# Side-chain changes in a nanobody designed against an archaeal HEPN domain-containing protein

Target sequence: MAEIMDFEKCKREHFKKVEPDFDKIKSIIKVAEIRLKAIMQIQKDDETTSIIVEGYYEIIKELLVALLLKNSLKSDNHECLISYFKHNHKNYEYECMIIHQLKNIRNRINYEGILVKMPYLTANEPEFNHIINVLKDLIKVY

Starting nanobody (VHH), numbered sequentially along the chain: DVQLQASGGGSVQAGGSLRLSCVASQNINSDYTVGWYRQVPGSQRERVALIFDDGTHYAGSVEGRFTISRDNAKNSIYLQMNNLKPEDSAVYYCRADFAGVYWGQGTQVTVSS

Backbone model:
């Protein structure tokens, strides 16, 4: 499994400077909230767990995109989104480890067809929701 | 499913050391987040130490005193507990987590003053 990409490499190769678009940031947050509501309505069982887990990853990934955009940056590299969060918010290193594990599980679903069991979701869902709240708070500055 | 067997608990005086072991019934490679939790009666299990693929995490109450390690060749997870305190008394559970969550049966640690 790949390590989180080095921040300096991400800065050289995978970040682009962009103008902040606060209407787009607000839209990303609103869509993330709609997606979260939708996955919370899915009946949890062994058949739906992978969809829910992938849904959590997509929500978190888009909130990381919004976090970079708030800071005038864009990246299409998932590792570099996590590396940015880790580098700029060092008190959330534990949360970054969880996001990285979630990314790796989502990738294993796509590449290797692993089955995600309901105990994984049950055990980790509180952390995913915590991370979502942390990211939303960091994006909403006033 | 992965079966986990924890051992190494026991009674020790404050300031002492214990080493916990946890053996898995099948390969628990680096994809698994592994670690130790503990529980006193009437409380929820709390994290003690975890190994992720990209780092380790310790609860603040044990940092500097406990060291977690893994030996993937032996399908084993260890917790070295030094400078034990009465508040470390608990049932210790090992856990392995990769697209599923598996728990050991627990091993009792009792630290007397």
């Amino acid at each position: 499994m790949a390590e989180i990409m080095d921040f300096e490499k991400c800065k050289r190769e995978h970040f682009k400077k962009v103008e902040p678009d606060f209407d787009k940031i607000k839209s990303i947050i609103k869509v993330a909230e709609i997606r979260l509501k939708a996955i919370m309505q899915i009946q949890k069982d062994d058949e739906t767990t992978s969809i829910i887990v992938e849904g959590y990853y997509e929500i978190i990934k888009e909130l990381l995109v919004a976090l970079l955009l708030k800071n005038s940056l864009k990246s299409d590299n998932h590792e570099c989104l996590i590396s940015y969060f880790k580098h700029n918010h060092k008190n959330y290193e534990y949360e970054c480890m969880i996001i990285h594990q979630l990314k790796n599980i989502r990738n294993r679903i796509n590449y290797e067809g692993i089955l995600v069991k309901m105990p994984y979701l049950t055990a980790n869902e509180p952390e995913f929701n915590h991370i979502i709240n942390v990211l939303k708070d960091l994006i909403k500055v006033y | 499913d992965v079966q986990l067997q924890a051992s190494g608990g026991g009674s020790v005086q404050a300031g002492g050391s214990l080493r916990l072991s946890c053996v898995a019934s099948q390969n628990i490679n680096s994809d698994y987040t592994v670690g130790w939790y503990r529980q006193v009666p009437g409380s929820q299990r709390e994290r003690v130490a975890l190994i992720f693929d990209d780092g380790t995490h310790y609860a603040g109450s044990v940092e500097g005193r406990f060291t977690i390690s893994r030996d993937n060749a032996k399908n084993s997870i260890y917790l070295q507990m030094n400078n034990l305190k009465p508040e470390d008394s608990a049932v210790y559970y090992c856990r392995a987590d990769f697209a599923g969550v598996y728990w050991g049966q627990g091993t009792q640690v009792t630290v007397s003053s």

The site was a largely helical surface of the target, running from Tyr94 to Arg108 and continuing through the Ile114–Lys117 loop to Tyr120 and Asn124. The binder's CDR2 lay near target Tyr94 and Met97, CDR1 reached Gln101 and Arg108, and CDR3 met the loop and its neighboring helices.

All structures and changes in binding were predicted computationally, and none was confirmed by measurement. Each design was built on and compared with the reference, the best design up to that point.

## G55M

Binder Gly55, in CDR2, only grazed target Met97. Methionine here was computed to be favorable, and the design became the reference. Met55 packed against target Ile4, Lys86, Cys96 and Met97, so its flexible, nonpolar side chain probably covered surface that glycine had left open.

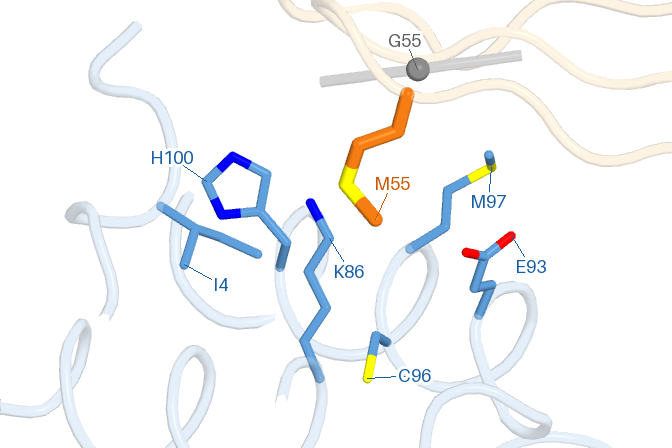
G55M near target Ile4, Lys86, Cys96 and Met97, with the old residue gray, the new one orange and target residues blue. Here and below, any dashes link polar atoms that lie close in one sampled model; the description keeps to bonds found in a majority of the models.

## T56W

The adjacent Thr56 made marginal contact with target Glu93 and Met97. The change was computed to be unfavorable and was dropped. Trp56 only brushed Met97, although binder Asp54 gained contact with target Glu3. The large ring apparently added bulk without finding a pocket.

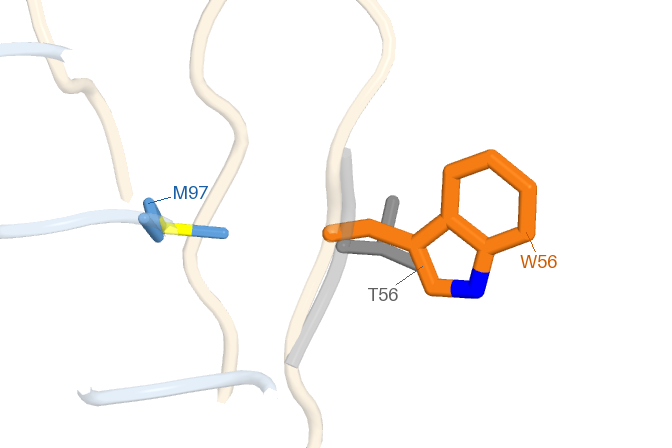
T56W beside target Met97.

## G100S

In CDR3, Gly100 lightly touched target Lys117 and Tyr120. Serine was computed to be favorable and was carried forward. It packed against Lys117, while binder Tyr102 lost its hydrogen bond to that lysine. The closer fit, or a less flexible loop, may have outweighed the loss.

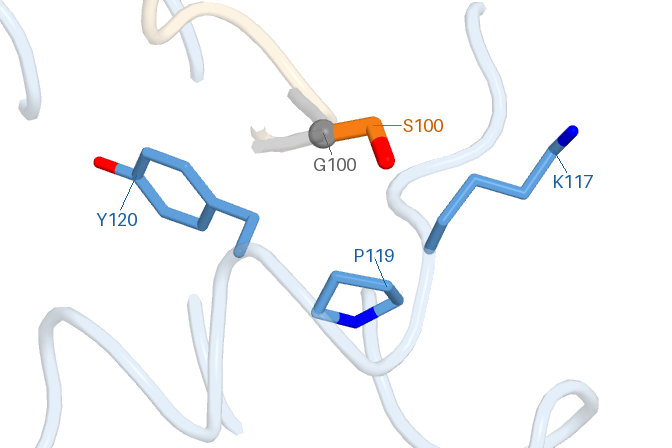
G100S with target Lys117, Pro119 and Tyr120.

## F52D and D97Y

Binder Phe52 rested on target Met97, His100 and Gln101. Binder Asp97 packed against target Tyr120 and formed hydrogen bonds to Asn124 and, through the backbone, Gln101. Replacing both was computed to be strongly unfavorable, and the reference stood. No reliable binding pose emerged. Losing aromatic packing and polar pairing together could explain this, but the two effects could not be separated.

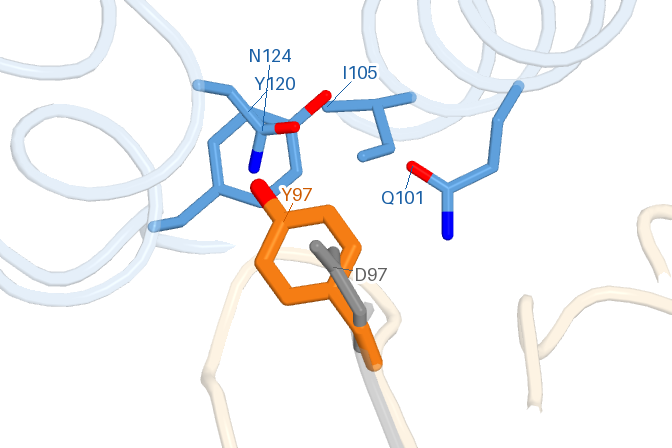
D97Y, laid onto the earlier design's pose, with target Gln101, Ile105, Tyr120 and Asn124.

## D53N

Asp53 of CDR2 lay against target Glu3, bringing two negative charges together. The change was computed to be neutral and was not kept. Asn53 only grazed target His100, and binder Met55 lost contact with target Cys96. Any relief of repulsion may have been offset by lost packing.

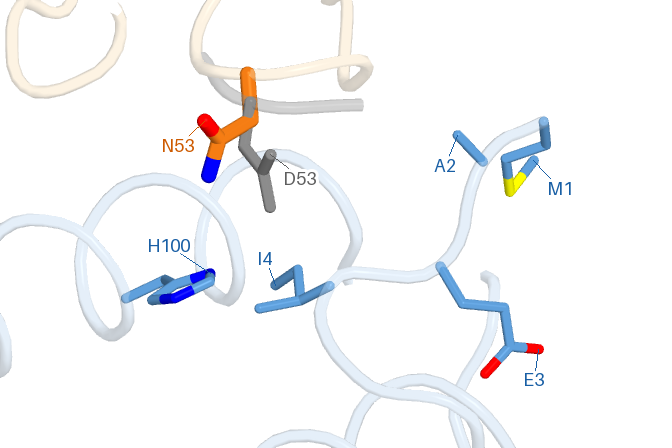
D53N near target Glu3 and His100.

## D97F

This design changed only Asp97, the CDR3 partner of target Gln101, Tyr120 and Asn124. The computed effect was strongly unfavorable, and aspartate stayed. Phe97 kept the backbone bond and packed against Gln101 and Tyr120, and binder Asp53 gained a hydrogen bond to target His100. The bond to Asn124 disappeared, however, suggesting that nonpolar bulk was a poor substitute for a small hydrogen-bond acceptor.

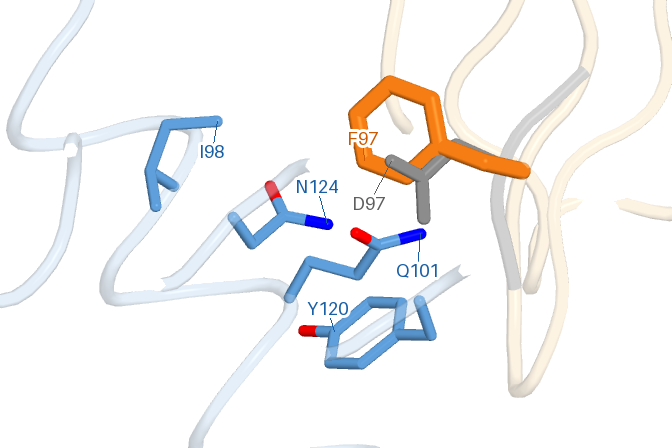
D97F among target Ile98, Gln101, Tyr120 and Asn124.

## D54H

Asp54 of CDR2 had no persistent contact with the target. Histidine was computed to make little difference, leaving the reference unchanged. His54 formed a hydrogen bond to target Glu3, while binder Met55 lost its packing against target Ile4. The gain and loss may have canceled.

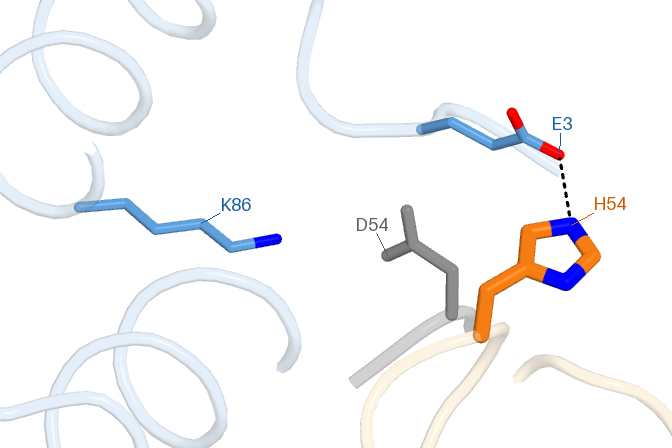
D54H with target Glu3 and Lys86.

## S30D and T33I

In CDR1, Ser30 skimmed target Met1, and Thr33 formed a hydrogen bond to target Gln101. Together, the changes were computed to be favorable, and both entered the reference. Asp30 made no lasting contact, whereas Ile33 packed against target Met97, Ile98 and Gln101. A branched hydrocarbon plausibly suited this largely nonpolar patch, although neither change was tested alone.

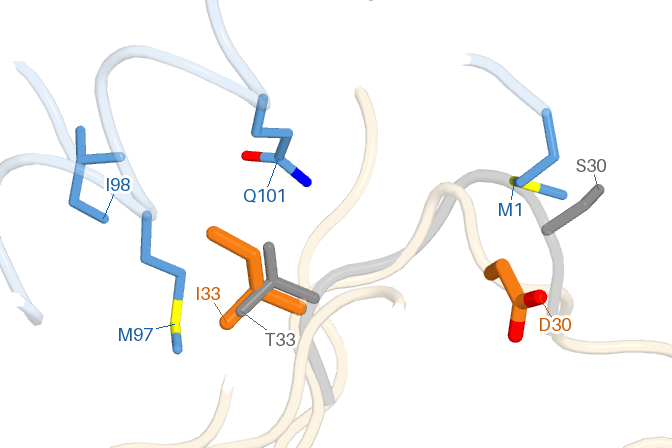
T33I and S30D with target Met1, Met97, Ile98 and Gln101.

## T56S

Thr56 still sat at the margin of target Glu93 and Met97. Removing its methyl group was computed to be neutral, so threonine remained. Ser56 made the same light contacts, and binder Met55 packed against target Lys86. The methyl group seemed to contribute little.

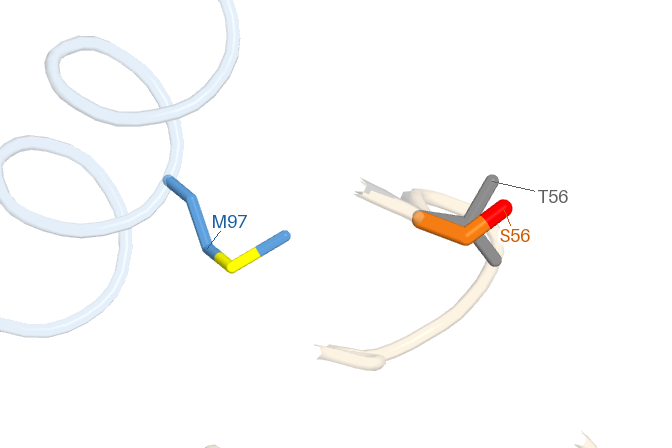
T56S beside target Met97.

## D54K and A99L

Binder Asp54 now lay near the like-charged target Glu3, while Ala99 of CDR3 shared a backbone hydrogen bond with target Lys117. The pair of changes was computed to be favorable and gave the new reference.

Leu99 kept that bond and added packing against target Ile105 and Ile114, whereas Lys54 had no stable partner. Binder Ile33, Phe98 and Val101 lost contact with target Ile98, Arg108 and Pro119, respectively. Both the new hydrophobic packing and the removal of charge repulsion could have helped.

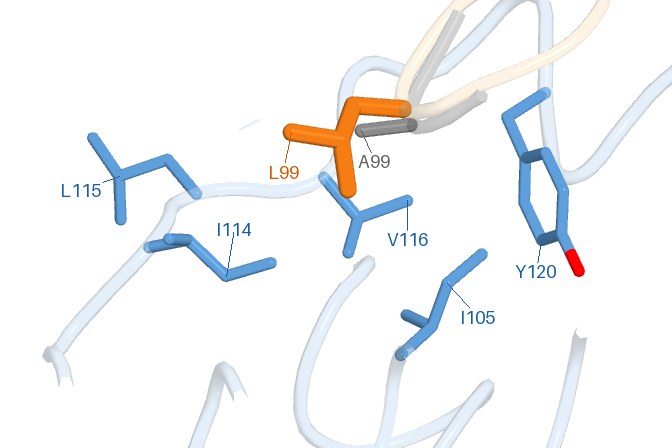
A99L with target Ile105, Ile114, Leu115, Val116 and Tyr120.

## F52I

The ring of binder Phe52 spanned target Met97, His100 and Gln101. Isoleucine was computed to be strongly unfavorable and was discarded. Of those partners, it retained only Met97. Binder Ile33 and Leu50 also lost contact with Met97, and Asp97 lost its backbone bond to target Gln101.

New contacts from binder Asp53 to target His100 and from His57 to Met97 evidently did not compensate. The broad ring probably supported the surrounding interface in a way that hydrophobicity alone could not.

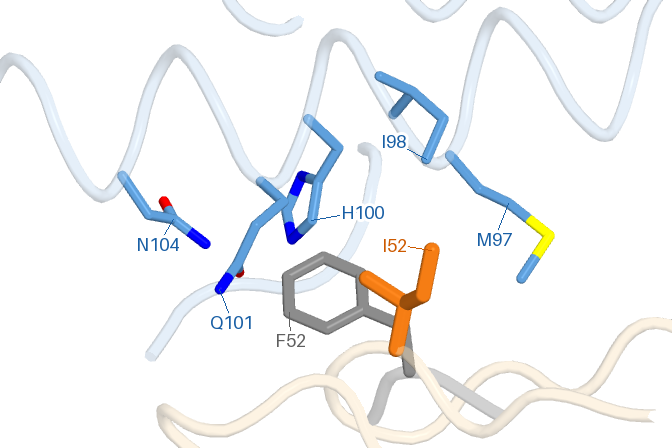
F52I with target Met97, Ile98, His100, Gln101 and Asn104.

## L99Y

Binder Leu99 packed against target Ile105 and Ile114, with its backbone bonded to Lys117. The change to tyrosine was computed to be unfavorable, and leucine was retained. Tyr99 preserved the bond but lost both isoleucines, while binder Phe98 and Val101 regained target Arg108 and Pro119. The long, rigid ring probably fitted the patch less well.

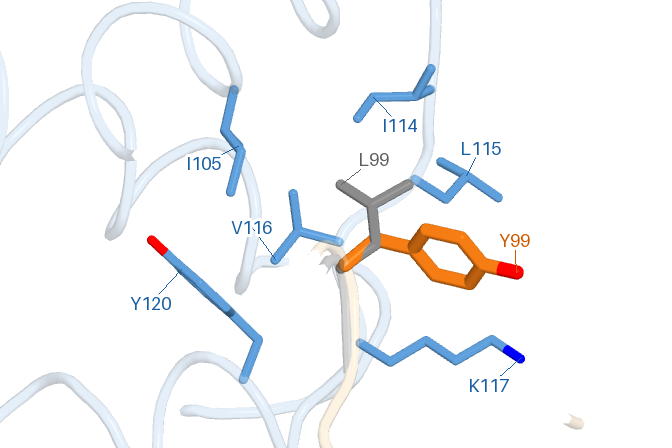
L99Y near target Ile105, Ile114, Lys117 and Tyr120.

## V101D

Val101 of CDR3 made faint contact with target Pro119, Tyr120 and Ala123. Aspartate was computed to be about equivalent and was not adopted. It packed against Pro119 and Ala123, and binder Ile33 regained target Ile98. Placing a charge beside nonpolar residues may have offset the added contact.

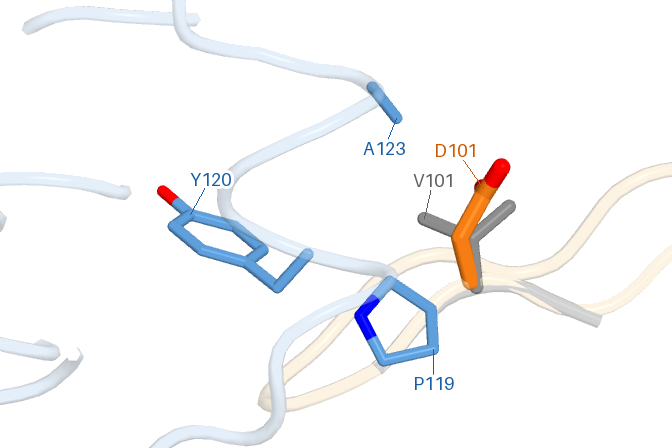
V101D with target Pro119, Tyr120 and Ala123.

## D97P and F98S

Binder Asp97 engaged target Gln101, Tyr120 and Asn124, and its neighbor Phe98 rested on target Ile105. This combination was computed to be strongly unfavorable and was set aside.

The pose shifted. Pro97 only skimmed target Pro119 and Ala123, while Ser98 took over the bonds to Gln101 and Asn124 and the packing against Tyr120. Binder Tyr32 and Ile33 gained contacts, but Asp31 lost its backbone bond to Gln101 and Leu99 left both target isoleucines. Restoring the polar bonds apparently could not make up for displaced CDR3 packing, though neither change could be singled out.

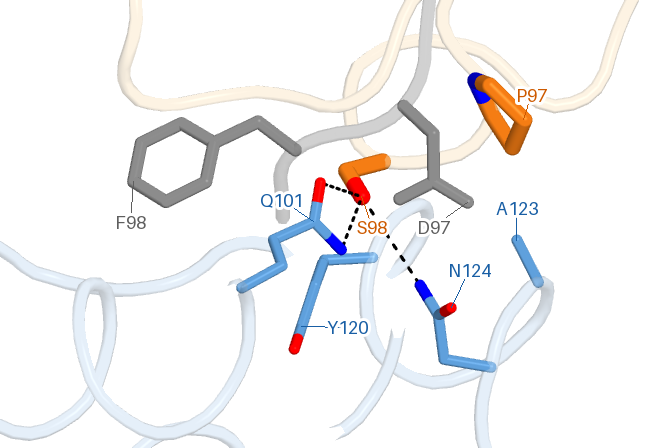
F98S and D97P with target Gln101, Tyr120, Ala123 and Asn124, the old binder laid onto the new pose.

## L99G

This design removed the Leu99 side chain that contacted target Ile105 and Ile114. The result was computed to be strongly unfavorable, and the reference held. As with tyrosine, the backbone bond to target Lys117 survived, and binder Phe98 and Val101 recovered their contacts. Glycine left the isoleucines without this packing and may also have loosened the loop, which could explain the larger penalty.

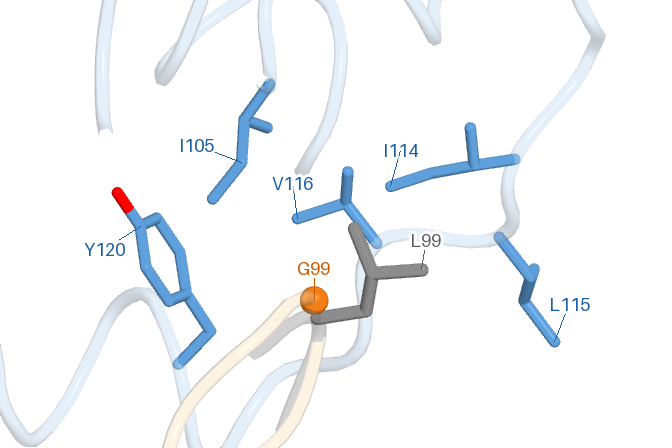
L99G near target Ile105, Ile114, Val116 and Tyr120.

## T56V

Binder Thr56 remained in light contact with target Glu93 and Met97. Valine was computed to be neutral and was not kept. It grazed the same residues, suggesting that the hydroxyl group was dispensable.

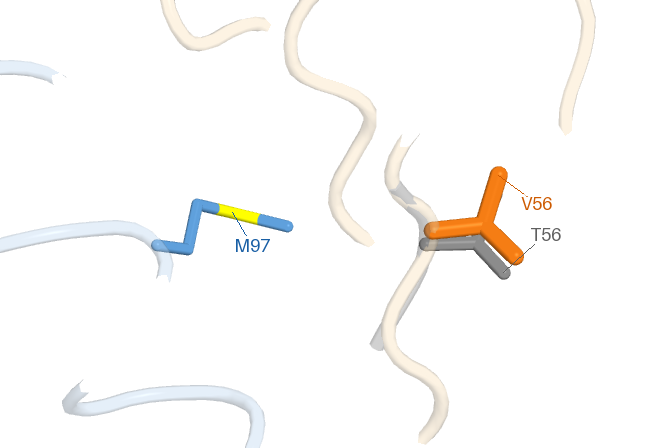
T56V beside target Met97.

## The resulting design

The best design carried S30D, T33I, D54K, G55M, A99L and G100S. It was computed to be far more favorable than the start, with a confidently predicted interface.

Final sequence: DVQLQASGGGSVQAGGSLRLSCVASQNINDDYIVGWYRQVPGSQRERVALIFDKMTHYAGSVEGRFTISRDNAKNSIYLQMNNLKPEDSAVYYCRADFLSVYWGQGTQVTVSS

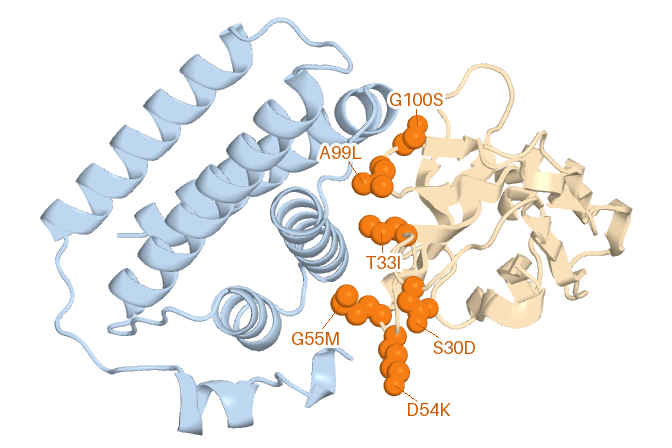
The final complex, with the target pale blue, the binder pale orange and side chains that differ from the start as orange spheres.

## What the predictions favored

Around target Met97, the predictions favored nonpolar packing, with an aromatic ring at binder position 52 and methionine at 55. Ile33, introduced with Asp30, and Leu50 completed this cluster. Binder Arg47 and His57 flanked it at target Tyr94, and Asp31 formed a salt bridge with target Arg108.

In CDR3, they favored a small polar side chain, aspartate, at position 97 facing target Asn124. Beside it, Phe98 covered target Ile105, and a medium aliphatic side chain, leucine, at 99 reached Ile105 and Ile114. Serine was preferred to glycine at 100, against target Lys117.

Binder positions 53 and 101 tolerated the changes tried, as did 54, and position 56 accepted small residues. The changes to avoid were replacing the ring at 52, putting an aromatic residue at 97, tyrosine or glycine at 99, tryptophan at 56, and the combination of Pro97 with Ser98.